Target, a bacterial HypC/HybG/HupF family hydrogenase formation chaperone: MCLAIPGKVKKIEDKHALVDFEGHTHKIITVLIPKLKVGDWVMAHDDLGINKLPEEDALEIIRLASSCHHKH

Starting binder, a nanobody (VHH): QVQLQESGGGLVQAGGSLRLSCAASGTISRFKWMGWYRQAPGKERELVAGITRYGYTNYADSVKSRFTISRDNAKNTVYLQMNSLKPEDTAVYYCAALETDDDVTLYWGQGTQVTVSS

Every structure and binding outcome here is a computational prediction, and none comes from an assay. Residues are numbered sequentially along each chain, not by an antibody scheme.

The site on the target combines strand residues His16, Ile29, His45, Leu48, Ile50 and Asn51 with loop residues Lys15, Val31, Leu32, Lys35 and Asp47. Its aliphatic side chains offer a hydrophobic surface, accompanied by polar and charged groups.

In the starting binder, Trp33, Leu98, Val104 and Leu106 together cover target Ile29, Val31, Leu32 and Leu48. In CDR2, Tyr56 rests against target His45 and Asn58 against target Ile50. Binder Lys32, Glu44 and Asp103 form salt bridges with target Asp47, Lys35 and Lys15, respectively. Each trial is built on and compared with the template, meaning the best design so far.

## Trial 1: CDR1 and CDR3

The predicted call on K32I, V104F and L106F is reduced binding. The variant has no reliable pose, so only its old contacts can be read. Binder Lys32 lies against target Ile29 and pairs with Asp47, a charge pairing isoleucine cannot make. Binder Val104 and Leu106 both meet target Val31, where phenylalanine rings may be too bulky. The starting design remains the template.

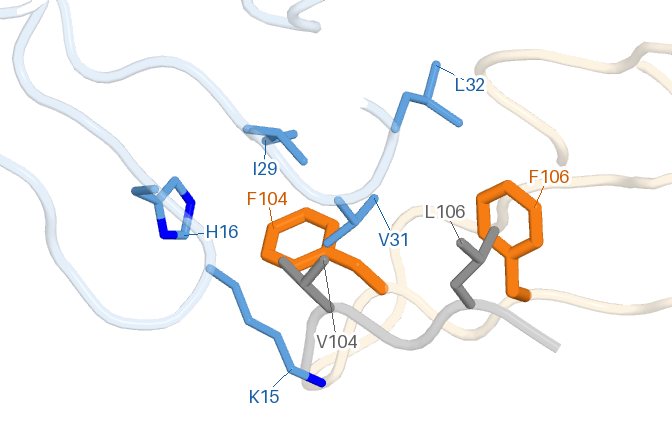
V104F and L106F near target Lys15, Ile29, Val31 and Leu32, with old side chains gray, new ones orange and target residues blue. Here and below, any dashes link polar atoms that lie close in one sampled model; the text goes by what most predictions agree on, which may be fewer bonds.

## Trial 2: CDR2

Y56F and N58Y, placed in the template, shift predicted binding favorably. Binder Phe56 keeps the contact with target His45 without a hydroxyl. Where Asn58 meets only target Ile50, Tyr58 also reaches Asn51, packing against it and forming a hydrogen bond. A large ring with a polar tip plausibly suits this adjoining hydrophobic and polar pair.

Binder Trp33 also gains target Ile50, while Tyr37 loses its hydrogen bond to the target Leu32 backbone and Val104 leaves target Ile29. Both substitutions are carried forward, their separate effects unknown.

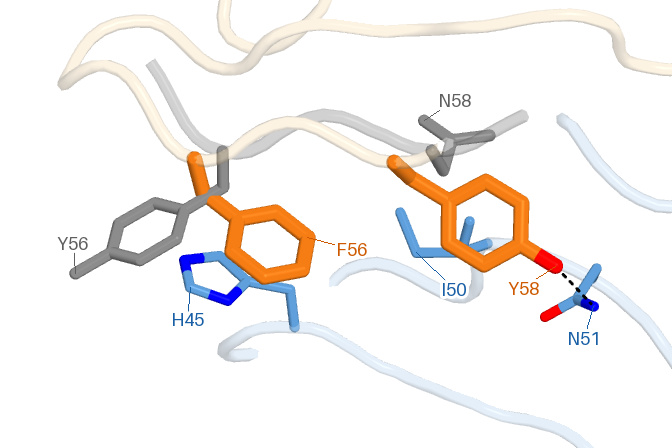
N58Y and Y56F beside target His45, Ile50 and Asn51.

## Trial 3: CDR2 and CDR3

With T57I, D103E and V104I, binding is expected to increase relative to the template. Binder Ile104 keeps valine's backbone hydrogen bond to target Lys15 and its packing on Lys15 and Val31, and the added carbon reaches Ile29. Framework Leu47 of the binder also picks up target Asn51.

Position 57 has no lasting target contact before or after, and Glu103 gives up the salt bridge of Asp103 with target Lys15. Fuller hydrophobic packing at 104 is a reasonable explanation for the gain, but it is not isolated. All three substitutions enter the template.

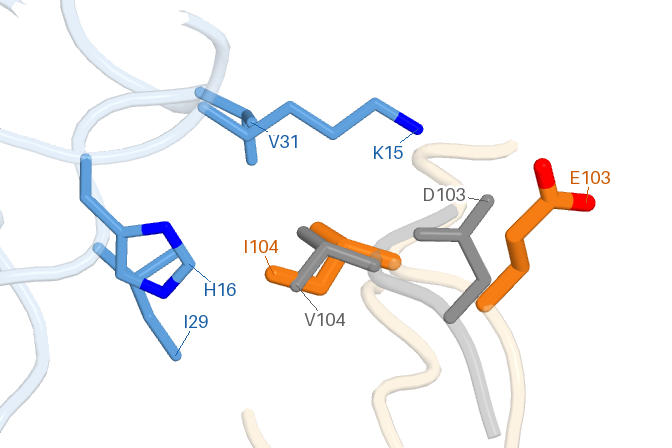
V104I and D103E near target Lys15, His16, Ile29 and Val31.

## Trial 4: CDR2 and CDR3

Provided F56L and L98F are present, the binder's hold is predicted to loosen greatly. Leu56 only grazes target His45, where the flat phenylalanine ring packs. Phe98 adds target Ile29 to leucine's contacts with Val31 and Leu48, but binder Lys32 leaves Ile29, and the hydrogen bonds from binder Tyr58 and Ile104 disappear. New framework contacts do not compensate. The larger ring at 98 may displace its neighbors, and the template stands.

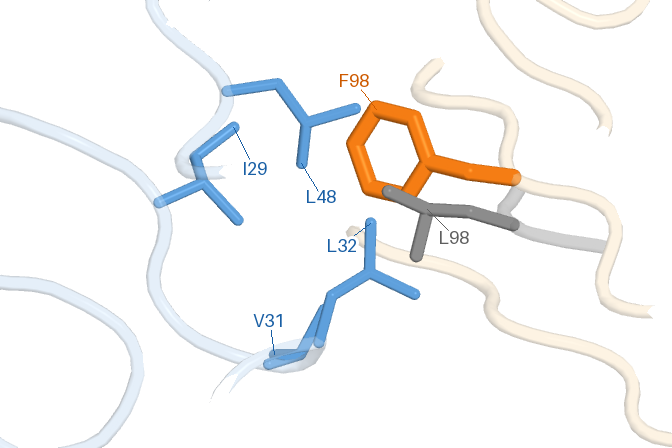
L98F among target Ile29, Val31, Leu32 and Leu48.

## Trial 5: CDR2 and CDR3

If T52Q, F56S and I104T are applied, predicted binding drops sharply. Binder Gln52 packs and hydrogen bonds with target His45, which Thr52 only brushes, but Ser56 nearly loses that histidine. Thr104 retains only packing on target Lys15, giving up Ile29, Val31 and the backbone hydrogen bond. Small polar side chains seem poor replacements for the hydrophobic ones at 56 and 104. None is kept.

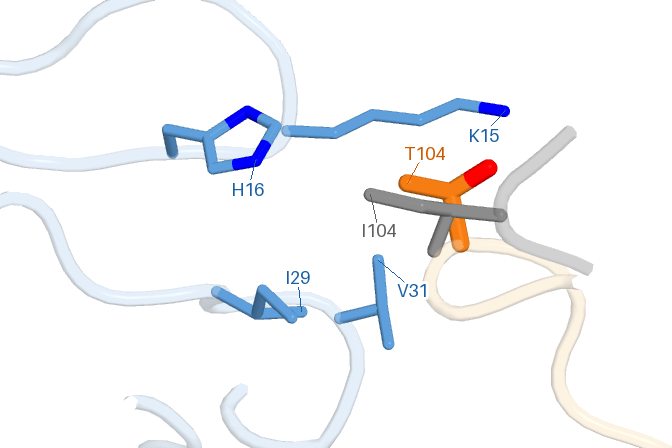
I104T beside target Lys15, Ile29 and Val31.

## Trial 6: CDR1 and CDR3

K32E and L98N yield a much looser binder in the prediction, with no dependable pose. Binder Glu32 would put a negative charge where lysine pairs with target Asp47. Asn98 would put a polar amide where leucine covers target Val31 and Leu48. Either mismatch could account for the loss, and the template is unchanged.

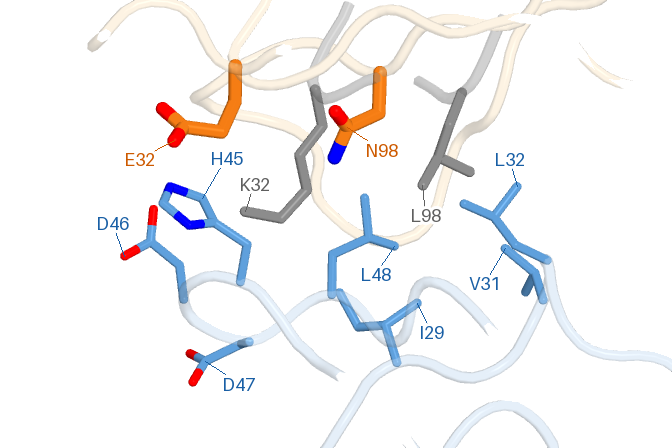
K32E and L98N near target Ile29, Val31, Asp47 and Leu48.

## Trial 7: All three CDRs

For K32G, Y58W and L106I, the prediction is greatly reduced binding. Glycine at binder position 32 gives up both target Ile29 and the Asp47 salt bridge. Trp58 covers target Ile50 and Asn51 but lacks tyrosine's hydrogen bond. Ile106, branched closer to the backbone than leucine, only skims target Val31 and Leu32, although binder Leu98 now reaches Leu32. The losses probably add up, and the set is dropped.

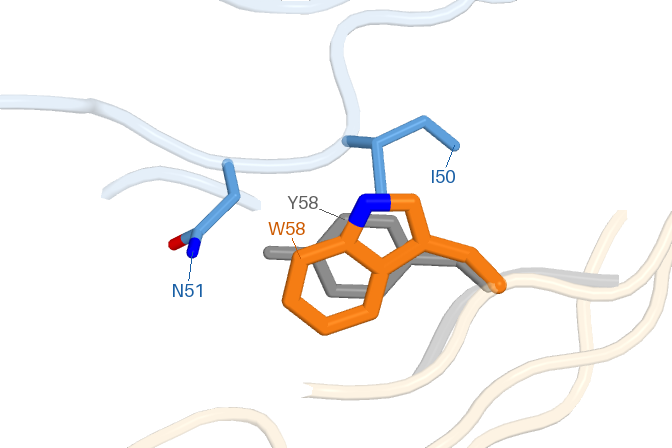
Y58W beside target Ile50 and Asn51.

## Trial 8: CDR2 and CDR3

Introducing Y58G, L98V and I104V shifts computed binding strongly in the unfavorable direction. Binder Gly58 has no side chain to offer target Ile50 or Asn51, and binder Trp33 and Leu47 lose their respective contacts with them too. The shorter Val98 trades target Leu48 for Leu32. Val104 keeps all of isoleucine's partners, so the changes at 58 and 98 are the likelier causes. The template stays.

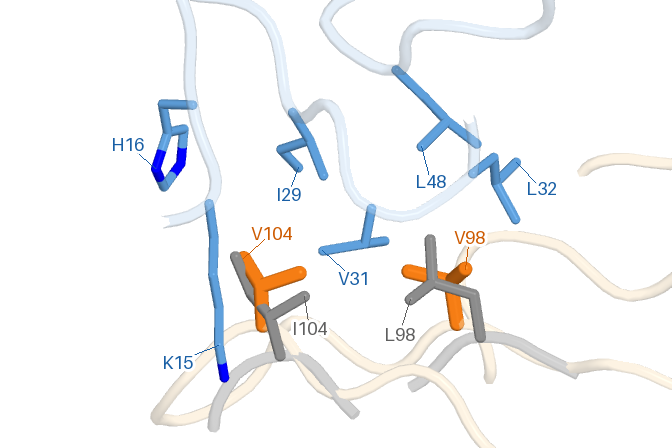
I104V and L98V near target Lys15, Ile29, Val31, Leu32 and Leu48.

## Trial 9: CDR2

Once T52Y and F56N are included, binding is expected to fall far below the template's. Binder Tyr52 spreads over target His45, Leu48 and Ile50, well beyond threonine's reach, and Asn56 still meets His45. However, binder Lys32, Trp33 and Leu47 lose target Ile29, Ile50 and Asn51, respectively. The new ring may compete with Trp33 for space, and an amide at 56 offers less surface than phenylalanine. Neither is adopted.

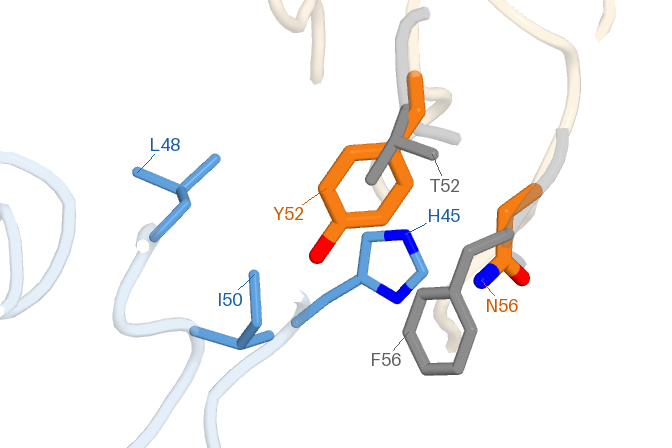
T52Y and F56N against target His45, Leu48 and Ile50.

## Trial 10: CDR2 and CDR3

With Y58I and L98F present, the modelled hold on the target loosens severely, and no trustworthy pose emerges. Binder Ile58 cannot reproduce tyrosine's hydrogen bond to target Asn51, and Phe98 again adds bulk where leucine meets target Val31 and Leu48. Both variants with Phe98 fare badly, though each carries another substitution. The template is retained.

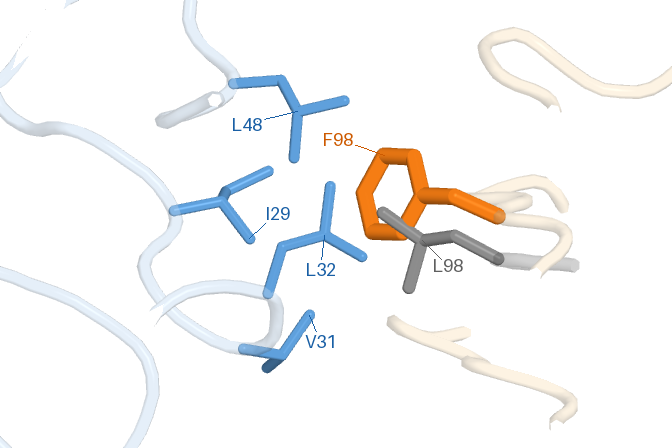
L98F near target Ile29, Val31, Leu32 and Leu48.

## Trial 11: CDR2 and CDR3

If F56Y, Y58N and L98M are applied, predicted binding goes down steeply. The first two restore starting residues: binder Tyr56 meets target His45, and Asn58 meets Ile50 and here even hydrogen bonds to Asn51. Flexible Met98 adds target Ile29 and Leu32 to leucine's partners, while binder Lys32 moves from Ile29 to Leu48 and binder Leu47 loses Asn51.

The contacts alone do not explain so large a drop. Tyrosine's ring at 58 may matter as well as its hydrogen bond. The template stands.

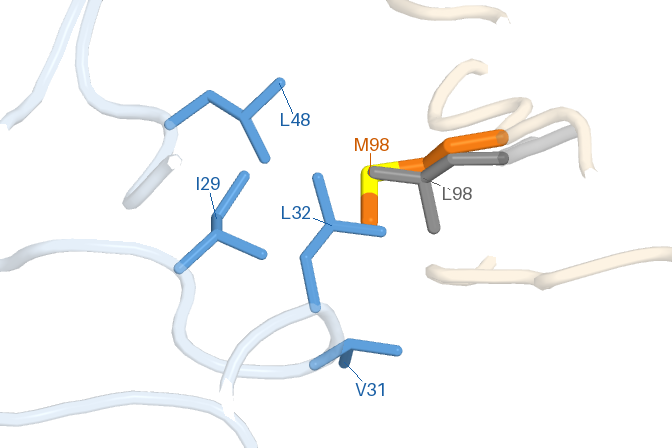
L98M among target Ile29, Val31, Leu32 and Leu48.

## Trial 12: CDR2 and CDR3

Y58R and T100P give a far weaker binder in the computation, which settles on no convincing pose. Arg58 replaces the ring over target Ile50 and Asn51 with a flexible, charged chain. Binder Thr100 only grazes target Ile29, but proline restricts the backbone and could reshape CDR3. Both are discarded.

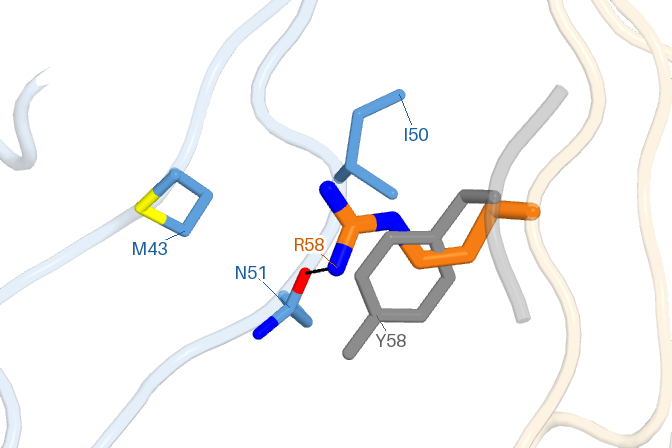
Y58R near target Met43, Ile50 and Asn51.

## Trial 13: All three CDRs

The predicted call on M34V, F56Y and E99R is a large reduction in binding. Binder positions 34 and 99 have no persistent target contact either way, and Tyr56 still packs on target His45. Yet the salt bridges to target Asp47 and Lys35 vanish, as does the backbone hydrogen bond from binder Ile104 to target Lys15. Binder Glu103 gains target His16 and Ile29.

The effect may be indirect, through altered loop support at 34 or the charge reversal at 99. None is carried forward.

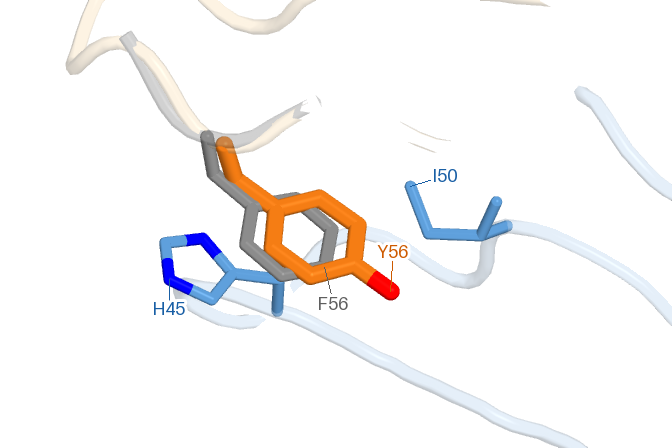
F56Y beside target His45 and Ile50.

## Trial 14: CDR2 and CDR3

Y58K and L106V, placed in the template, shift predicted binding unfavorably, though less than in the preceding trial. The hydrocarbon stem of binder Lys58 can still lie on target Ile50, but the hydrogen bond to Asn51 goes, as does binder Leu47's contact there. Val106 keeps target Leu32 and gains Val31, which binder Leu98 loses. The release of Asn51 is a plausible cause, and the template stays.

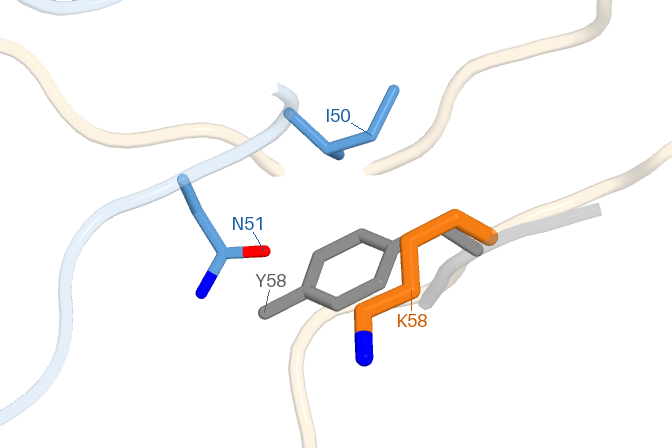
Y58K beside target Ile50 and Asn51.

## Trial 15: CDR1 and CDR2

With W33E and F56N, binding is expected to decrease greatly relative to the template. The broad indole of binder Trp33 spans target Leu32, Leu48 and Ile50, whereas Glu33 reaches only Leu48 and brings a charge to a hydrophobic surface. Asn56 hardly meets target His45. Binder Tyr58 picks up that histidine but loses its hydrogen bond to Asn51. Both aromatic rings are probably missed, and the pair is dropped.

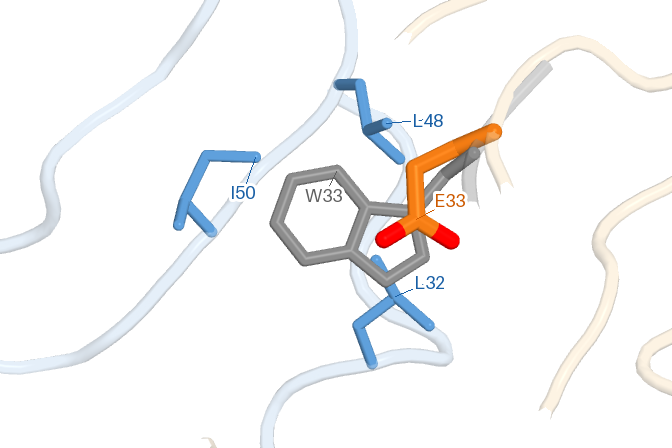
W33E against target Leu32, Leu48 and Ile50.

## Trial 16: CDR1 and CDR3

Provided W33V and I104G are present, the predicted hold loosens greatly, and the complex cannot be placed reliably. Binder Val33 is hydrophobic but probably too small to span target Leu32, Leu48 and Ile50. Gly104 removes the side chain that covers target Lys15, Ile29 and Val31 and may make CDR3 more flexible. The template is unchanged.

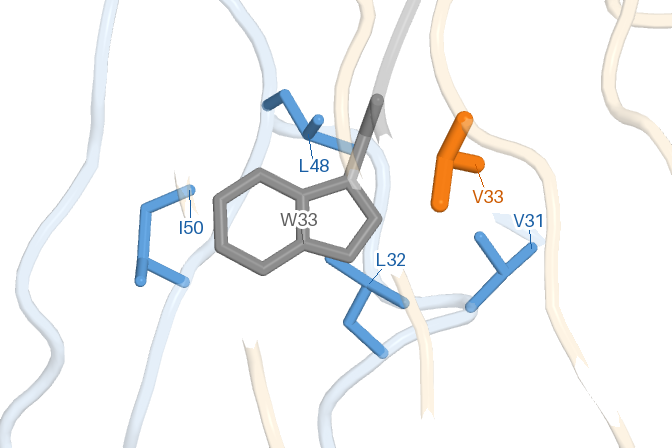
W33V near target Val31, Leu32, Leu48 and Ile50.

## The resulting design

The best design comes from trial 3 and carries Y56F, T57I, N58Y, D103E and V104I. It is predicted to bind far better than the start, with moderate confidence in the modelled interface.

Final sequence: QVQLQESGGGLVQAGGSLRLSCAASGTISRFKWMGWYRQAPGKERELVAGITRYGFIYYADSVKSRFTISRDNAKNTVYLQMNSLKPEDTAVYYCAALETDDEITLYWGQGTQVTVSS

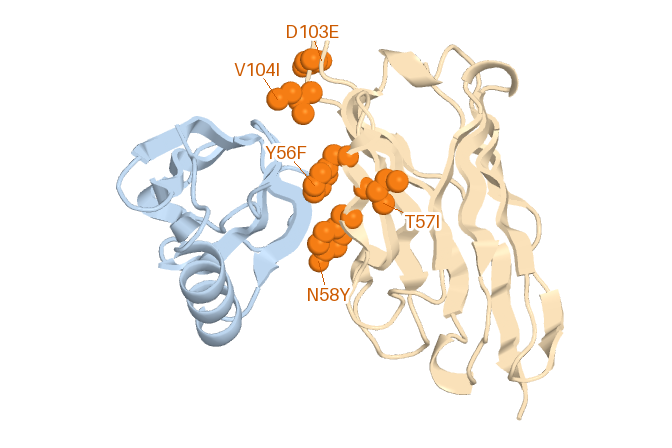
The whole final complex, with the target pale blue, the binder pale orange and side chains that differ from the start as orange spheres.

## What this target wants

Every trial combines substitutions, so preferences at single positions are inferences. The predictions favor a large aromatic at binder position 33, where tryptophan spans target Leu32, Leu48 and Ile50. They favor phenylalanine at 56 against target His45, and tyrosine at 58 to cover target Ile50 and hydrogen bond to Asn51, with framework Leu47 packing alongside.

In CDR3 they favor medium aliphatic side chains: Leu98 on target Val31 and Leu48, Leu106 on target Leu32, and Ile104 on target Lys15, Ile29 and Val31, with its backbone bonded to Lys15. The favored design also pairs binder Lys32 with target Asp47 and binder Glu44 with target Lys35, while the starting salt bridge from position 103 appears dispensable.

The predictions argue against removing the positive charge at 32, shrinking the aromatics at 33, 56 and 58, and placing polar residues or phenylalanine at 98 or 104. Extra contacts from larger residues at 52 or 98 bring no predicted gain in these combinations, so a new contact is best judged together with what its neighbors lose.